# Editing a nanobody against YoeB

The target, the bacterial putative mRNA interferase YoeB: MEIVFLPKANDDLDFWKKSGNSIVQKKIHSLLLAISDSPFEGIGKPEPLKYNLTGKWSRRINSEHRIIYAVSEIEQIIKIYSLRGHYN

The starting nanobody (VHH): EVQVVESGGGLVQPGGSLRLSCAASGFTFSFSNAAIGWYRQAPGNQHERVAIIYPFDVTYYPDSVKGRFTISRDNAKNTGYLQMNSLKSEDTAVYYCAARRSTEPSLDYWGQGTQVTVSS

This is the structural model for those sequences.
């Protein structure tokens, strides 16, 4: 499946590139690879989200930050909504 | 105007190597946020993606080329590369580079292609 970074996710990519935080950047790299290989299982505690985020999934970057994404099986794409911040 | 231009194709013997380049220009956004993909098409076949590189250098290859092809990028030069090693006759095709800005809607910019021929 191909990965598409939506507008907020593009801003988050810029944030992490400018931050110089190599630990987080390497973690994001590993998580994106895992999402593309198996979007519903693998590293980062994949978790389906609820309520206003129903249809989206979360993977843990660290205690503060998550990757929020959705899978369109019809389009064969994975939409990345966010790579920064924490949902509740 | 956004342009994507491939180069580096040619005729090589089986087992040989080629390096393709994908020069991008005219972007109004950061090249480092684009996905760069290499696709190929032999006569009578559908397009096949042979490599893609995402932000943070996340790369994917199909089994048909894994271990032989390596995608890379130089963001300072707005250029992507495909290193093709251990070439086989079945790798003969027109190779296309595509640059994709991951926005909503997604915007793809394709080159016109470069021919790779693997023949003894």
């Amino acid at each position: 499946m191909e990965i598409v970074f939506l507008p907020k996710a593009n801003d988050d990519l810029d944030f992490w590139k400018k931050s110089g935080n190599s630990i987080v950047q390497k973690k994001i790299h590993s998580l994106l690879l895992a999402i593309s290989d198996s979007p519903f299982e693998g590293i980062g505690k994949p978790e389906p989200l609820k309520y206003n985020l129903t249809g989206k999934w979360s993977r843990r970057i660290n205690s503060e930050h998550r990757i929020i994404y959705a899978v369109s099986e019809i389009e064969q794409i994975i939409k990345i909504y966010s790579l920064r911040g924490h949902y509740n | 105007e956004v342009q994507v231009v491939e180069s580096g194709g040619g005729l090589v013997q089986p087992g040989g190597s080629l390096r393709l380049s994908c020069a991008a220009s005219g972007f109004t956004f950061s090249f480092s946020n684009a996905a760069i993909g290499w696709y190929r098409q032999a006569p009578g076949n559908q397009h096949e993606r042979v490599a893609i590189i995402y932000p943070f250098d996340v790369t994917y290859y199909p089994d048909s080329v894994k271990g032989r092809f390596t995608i890379s990028r130089d963001n300072a030069k707005n250029t992507g590369y495909l290193q093709m090693n251990s070439l086989k006759s079945e790798d003969t095709a027109v190779y296309y580079c595509a640059a994709r800005r991951s926005t909503e809607p997604s915007l793809d910019y394709w080159g016109q292609g470069t021919q790779v021929t693997v023949s003894s």

The site combined the target's N-terminal strand with a neighbouring helical face. With residues numbered sequentially along each chain, binder Tyr54 and Arg100 hydrogen-bonded to the strand backbone at target Ile3, while Arg100 and framework Arg49 formed salt bridges with target Glu2. Pro55, Phe56 and Val58 of CDR2 covered a largely hydrophobic patch that included target Phe5, Leu13, Ile28, Leu32 and Leu33. CDR1 made hydrogen bonds to target Asp14 and Lys17.

All structures and binding outcomes here were predicted, with no experiments behind them. Each mutant was compared with its parent, the best design up to that point.

## 1. V58F/S102Y

Predicted binding strength for the V58F/S102Y mutant seemed lower than for the parent. Val58 in CDR2 had rested against target His29, Leu32 and Leu33, while Ser102 in CDR3 lay on target Val4 and Phe5 and made a backbone hydrogen bond to Asn10. The mutant could not be placed reliably. One or both rings may have been too bulky, and the pair was dropped.

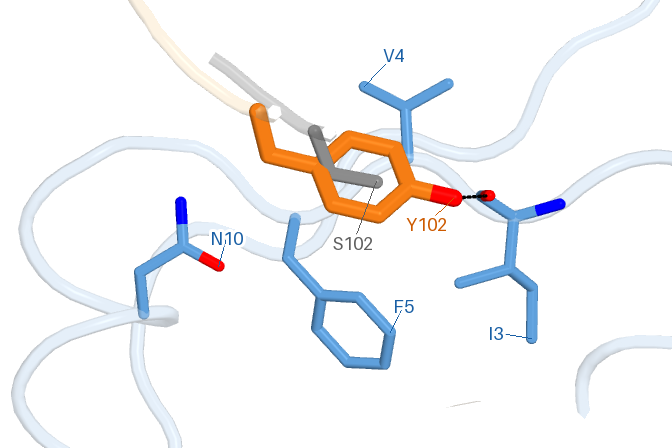
The S102Y edit, with the old side chain in gray, the new one in orange, and target Ile3, Val4, Phe5 and Asn10 in blue. Only one of the repeated predictions is pictured each time, with dashes for its possible hydrogen bonds; some don't hold up in repeat predictions, and the text doesn't count them.

## 2. R100G

The R100G edit was predicted to be roughly neutral with respect to affinity. Glycine at this CDR3 position gave up the salt bridge to target Glu2 and the hydrogen bond to Ile3, and binder Val58 lost contact with target His29. The arginine apparently contributed little net benefit, perhaps because pairing charges means stripping water from them. The parent was retained.

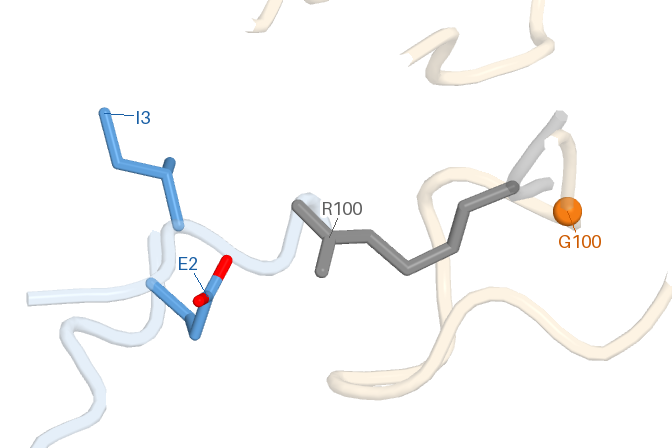
The R100G edit beside target Glu2 and Ile3.

## 3. Y60Q/T103I

The Y60Q/T103I mutant's affinity was estimated to be higher than the parent's. In CDR2, Tyr60 had only grazed target Ser36, whereas glutamine hydrogen-bonded to the backbone of target Met1. In CDR3, Thr103 had brushed target Val4, Phe5 and Asn10, whereas isoleucine settled against the nonpolar ring of Pro7. Either contact could have helped, and both edits were carried forward.

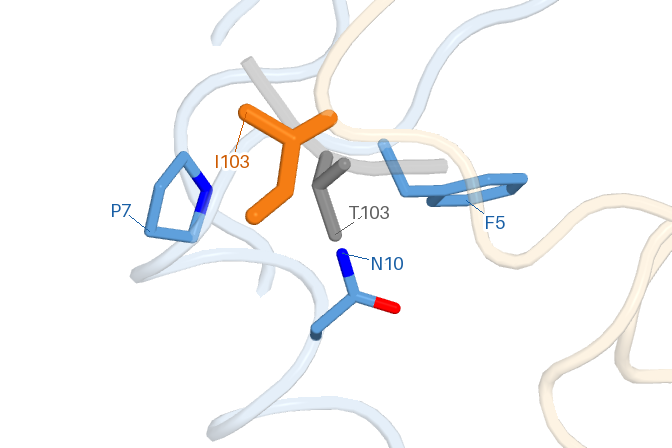
The T103I edit with target Phe5, Pro7 and Asn10.

## 4. Q60Y/S102L

Computed binding for the Q60Y/S102L mutant appeared far weaker than for the parent. The edits removed the glutamine that bonded to target Met1 and put a branched side chain where Ser102 had sat against target Val4. No dependable complex emerged, so a lost bond and crowding both remained possible causes. Neither edit was kept.

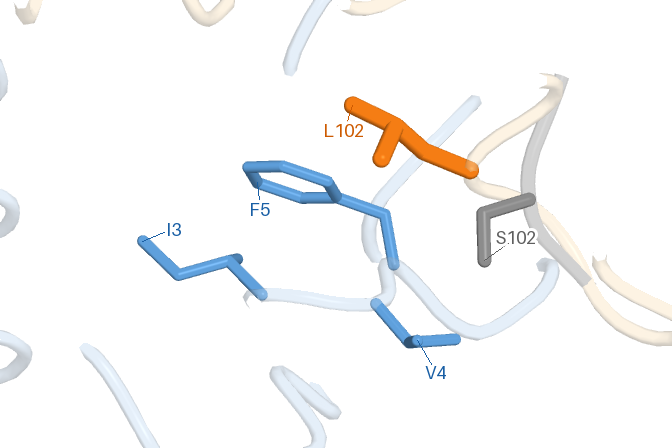
The S102L edit with target Ile3, Val4 and Phe5.

## 5. V58W/P105S

The V58W/P105S edits greatly reduced predicted affinity and were discarded. Val58 had fitted against target His29, Leu32 and Leu33, and Pro105 in CDR3 against target Ile77. The mutant's placement was uncertain. Tryptophan may have overfilled a space suited to valine, or serine may have loosened a loop that proline had stiffened.

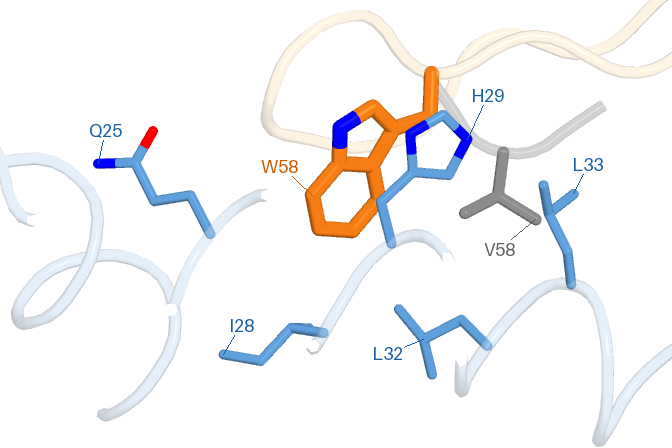
The V58W edit with target Gln25, Ile28, His29, Leu32 and Leu33.

## 6. L107F/D108K

The L107F/D108K mutant's estimated affinity exceeded the parent's. Neither CDR3 position had made lasting contact with the target, and afterwards only Phe107 skimmed target Glu2. Elsewhere, binder Ile52 gained packing with target Glu2, Phe56 reached target Trp16, and Ser102 hydrogen-bonded to target Asn10, although Ser32 lost its backbone bond to target Lys17. The benefit may have come from a resettled loop or from a more positive charge near the acidic Glu2. Both edits entered the parent.

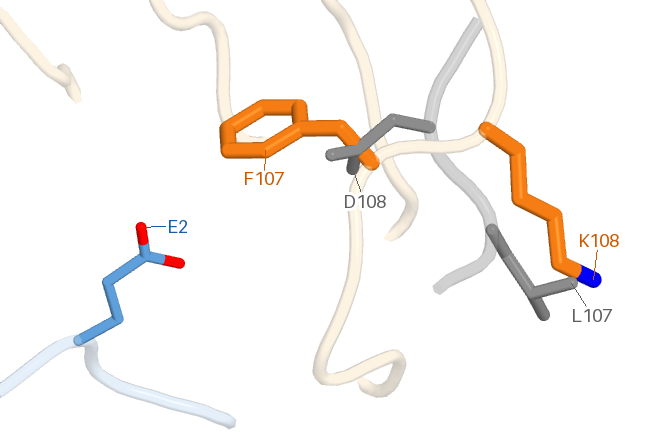
The L107F/D108K edits near target Glu2, with the old binder laid onto the new pose.

## 7. Y54T

Modelled binding strength for the Y54T mutant fell far below the parent's. Tyr54 in CDR2 had lain against target Glu2, Ile3 and Phe5 while hydrogen-bonding to the Ile3 backbone. The mutant gave no trustworthy binding geometry. Threonine also carries a hydroxyl, but probably lacked the reach and broad packing surface of the ring. Tyrosine stayed.

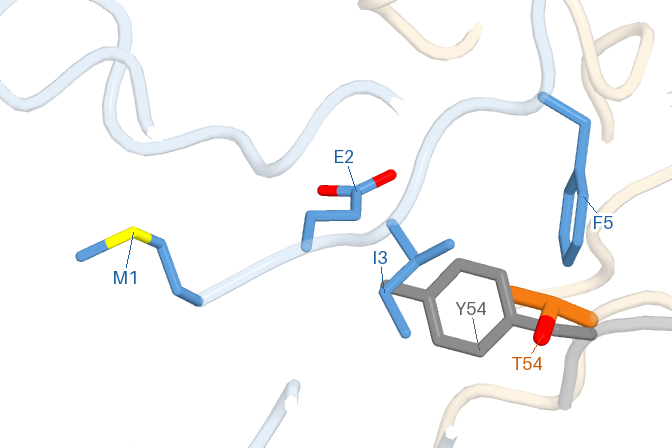
The Y54T edit with target Met1, Glu2, Ile3 and Phe5.

## 8. E104F

The E104F edit enhanced predicted affinity and was carried forward. Glutamate and phenylalanine alike made only glancing contact with target Val4, so direct contacts did not explain the gain. Neighbouring Pro105 now leaned on Val4, while binder Arg49, Ile52 and Tyr54 lost packing with target Glu2. The ring may have acted by reshaping CDR3.

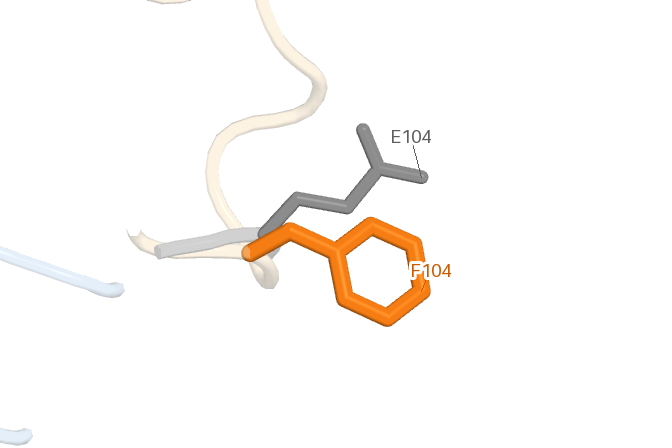
The E104F edit, with no target residue close enough to be drawn.

## 9. Y54S/I103T

The Y54S/I103T mutant's affinity was estimated to be far lower than the parent's. Tyr54 had packed and hydrogen-bonded at target Ile3, and Ile103 had covered target Leu6 and Pro7. With smaller polar residues at both positions, the binder could not be positioned with confidence. Mutant 7 suggested that losing the tyrosine could have sufficed. The parent stood.

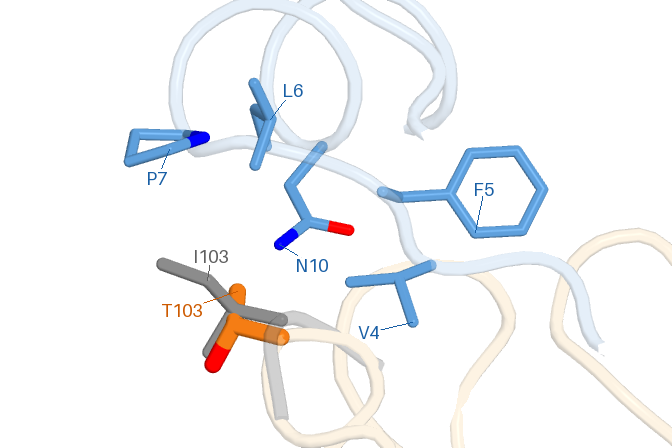
The I103T edit with target Val4, Phe5, Leu6, Pro7 and Asn10.

## 10. R100H/P105I

Predicted binding for the R100H/P105I mutant seemed much weaker than for the parent. His100 merely brushed target Glu2, losing the salt bridge and the bond to Ile3. Ile105 lay against Glu2, leaving proline's partners, target Val4 and Ile77. Binder Ser102 also lost its backbone-to-backbone hydrogen bond with target Phe5, suggesting that CDR3 had slipped along the strand. New contacts from binder Tyr54 and Lys108 to Glu2, the latter a salt bridge, did not compensate, and both edits were dropped.

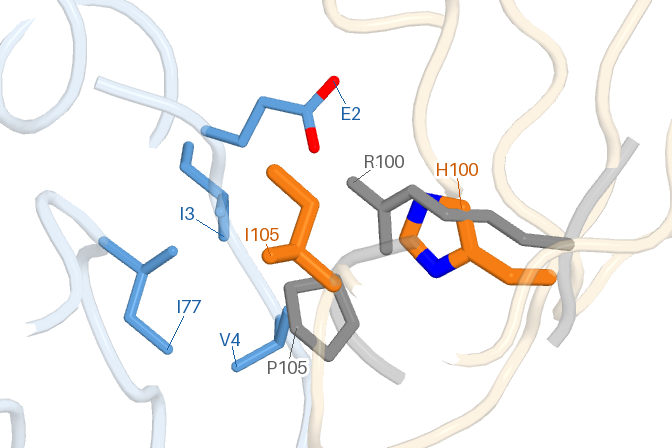
The R100H/P105I edits with target Glu2, Ile3, Val4 and Ile77.

## 11. I103T

The I103T edit reduced computed affinity. Threonine lay against target Asn10, whereas isoleucine had covered the nonpolar Leu6 and Pro7. This reversal isolated one edit of mutant 3 and supported the idea that hydrophobic packing at position 103 was useful. Isoleucine was retained.

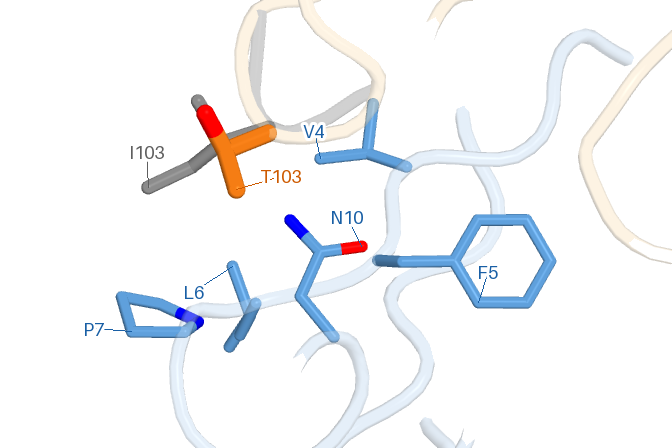
The I103T edit beside target Val4, Phe5, Leu6, Pro7 and Asn10.

## 12. S102H

The S102H mutant's estimated affinity was far below the parent's. Histidine preserved serine's backbone pairing with target Phe5 and its hydrogen bond to Asn10, and even added packing there. However, binder Pro55 lost contact with Phe5, and Ile103 moved from target Leu6 and Pro7 to Asn10. The larger side chain seemed to fit only at its neighbours' expense, so serine stayed.

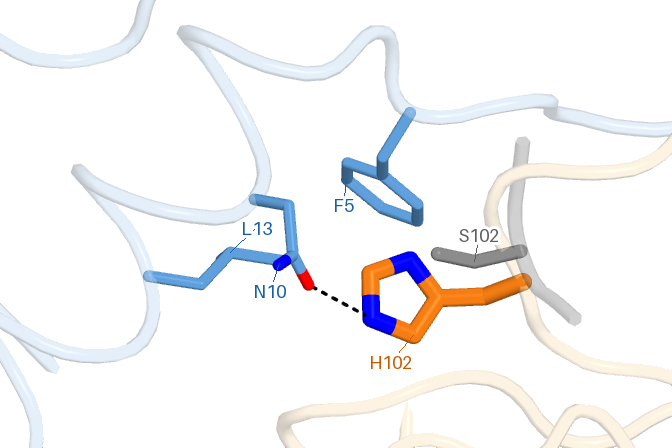
The S102H edit with target Phe5, Asn10 and Leu13.

## 13. T59R

Modelled binding strength for the T59R mutant appeared lower than for the parent. Either residue at this CDR2 position only grazed target Leu33. Binder Ile103 lost target Pro7, while Arg49 and Tyr54 gained packing with target Glu2. The local contacts offered no clear explanation, and the edit was not kept.

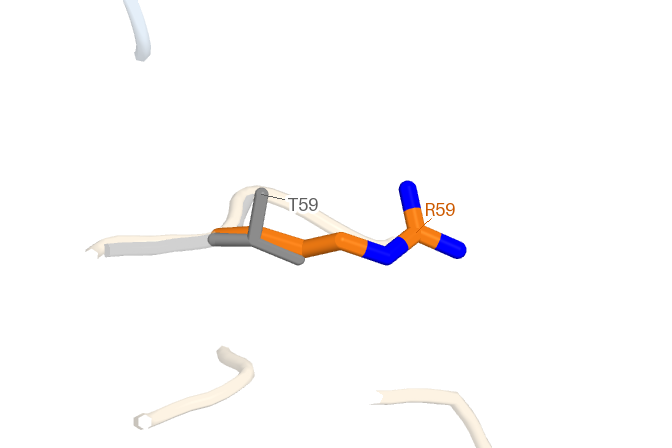
The T59R edit, with no target residue near enough to be shown.

## 14. I103T/F107L

The I103T/F107L edits lowered expected affinity and were set aside. Thr103 held on to target Leu6 but not Pro7, and Leu107 lost phenylalanine's faint contact with target Glu2. New contacts from binder Tyr39 and Ile52 to Glu2, and from Gln60 to target Ser36, did not make up the difference. Since I103T alone had also been unfavorable, this said little about position 107.

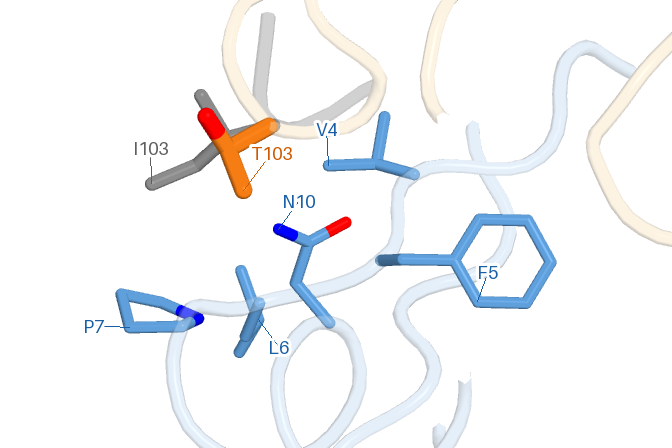
The I103T edit shown with target Val4, Phe5, Leu6, Pro7 and Asn10.

## 15. F56L/P105K

The F56L/P105K mutant's affinity was estimated to be close to the parent's. Leu56 kept phenylalanine's packing with target Leu13, Gln25 and Ile28 and its backbone bond to His29, but lost Trp16 and Lys17. Lys105 left target Val4, stayed against Ile77 and hydrogen-bonded to the backbone of Glu75. Among other shifts, binder Ile103 lost target Pro7 and Val58 regained target His29. Both edits may have been tolerated, or their effects may have cancelled. The parent was unchanged.

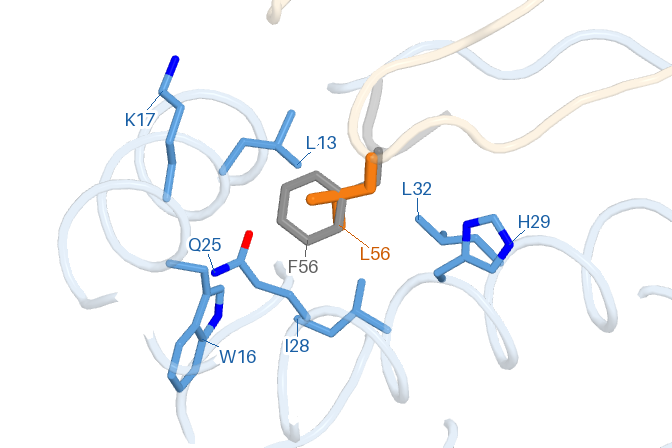
The F56L edit with target Leu13, Trp16, Lys17, Gln25, Ile28, His29 and Leu32.

## 16. F104I

Predicted binding for the F104I mutant seemed weaker than for the parent. Isoleucine, like phenylalanine, hardly reached target Val4. Yet the changes seen in mutant 8 were reversed: binder Pro105 left Val4, and Arg49, Ile52 and Tyr54 again packed against target Glu2. Hydrophobicity alone apparently could not replace the ring's indirect effect, and phenylalanine remained.

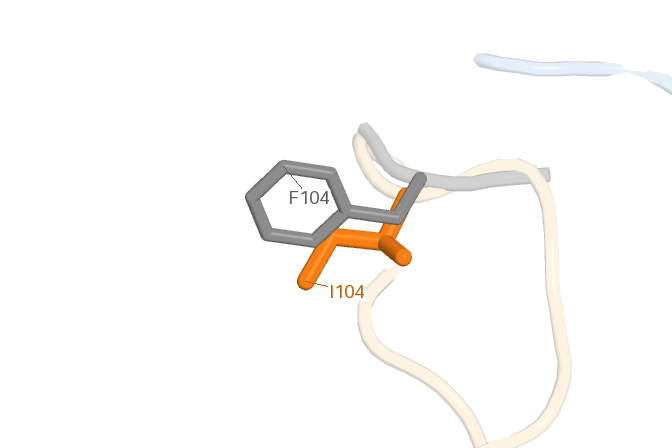
The F104I edit, with no target residue within drawing range.

## 17. R100W

The R100W edit reduced modelled affinity and was dropped. Tryptophan made no persistent contact in place of arginine's bonds to target Glu2 and Ile3, although binder Lys108 formed a salt bridge with Glu2. In CDR1, Ser32 and Asn33 lost their hydrogen bonds to target Lys17, and Asn33 also lost its bond to Asp14. Because glycine had been tolerated in an earlier parent, disruption by the bulky ring was a likelier cause than the missing charge.

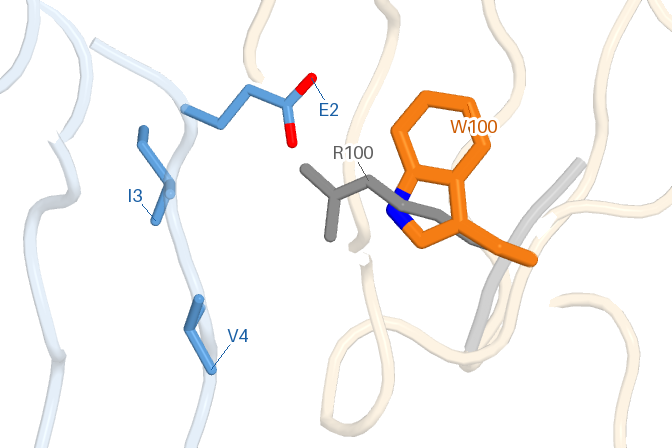
The R100W edit with target Glu2, Ile3 and Val4.

## 18. S102Y

The S102Y mutant's affinity was estimated to be far lower than the parent's. The binder shifted on the target. Tyr102 still touched target Phe5, but exchanged serine's hydrogen bonds with Phe5 and Asn10 for one with His29, and lay against His29 and Leu32. Binder Tyr54 lost its hold on target Ile3, and Arg49 its salt bridge to target Glu2. The ring probably had no room in the original arrangement, and serine was kept.

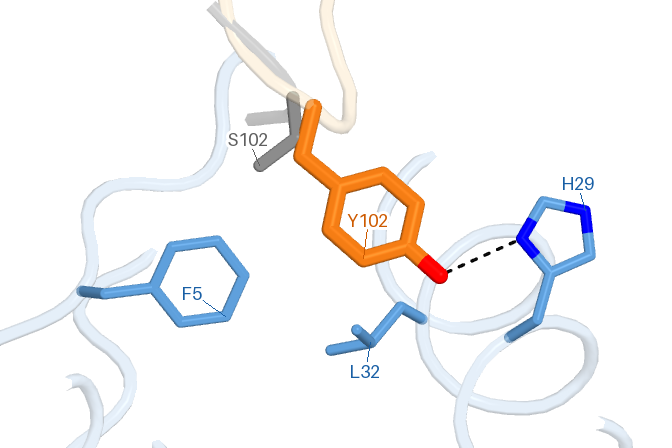
The S102Y edit with target Phe5, His29 and Leu32, with the old binder laid onto the new pose.

## The final design

The best design was mutant 8, which carried Y60Q/T103I/E104F/L107F/D108K. It was predicted to bind far better than the starting nanobody, and its interface was modelled with confidence.

Its sequence: EVQVVESGGGLVQPGGSLRLSCAASGFTFSFSNAAIGWYRQAPGNQHERVAIIYPFDVTQYPDSVKGRFTISRDNAKNTGYLQMNSLKSEDTAVYYCAARRSIFPSFKYWGQGTQVTVSS

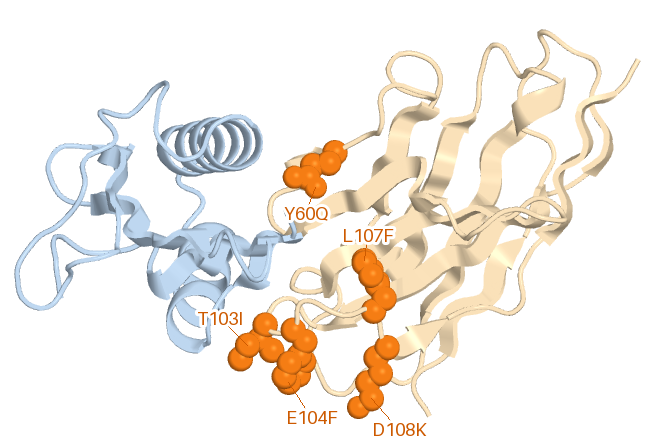
The whole final complex, with the target in pale blue, the binder in pale orange and the side chains that differ from the start as orange spheres.

## What this target wanted from a binder

The predictions favored a close fit along the target's N-terminal strand. That meant tyrosine at binder position 54 to reach target Ile3, a small serine at 102 to pair with target Phe5 and bond to Asn10, and a hydrophobic isoleucine at 103 over target Leu6 and Pro7. Phenylalanine was preferred at 104, apparently indirectly, beside a Pro105 that lay on target Val4 and Ile77. Binder Gln60, Phe107 and Lys108 arrived in favorable pairs, but their separate contributions were unresolved.

On the helical face, the favored designs placed nonpolar Pro55, Phe56 and Val58 against the hydrophobic patch, with polar Ser32 and Asn33 bonding to the charged residues beside it. Leucine at 56 and lysine at 105 were tolerated together. Binder Arg49 and Arg100 paired with target Glu2, though Arg100 seemed dispensable in the starting design.

The predictions argued most strongly against enlarging Ser102 or shrinking Tyr54. They also disfavored threonine at 103, isoleucine at 104, arginine at 59 and tryptophan at 100, while aromatic residues at 58 fared poorly but were tried only alongside other edits. New contacts at an edited position brought no predicted gain when they came with a loosened hold on the strand.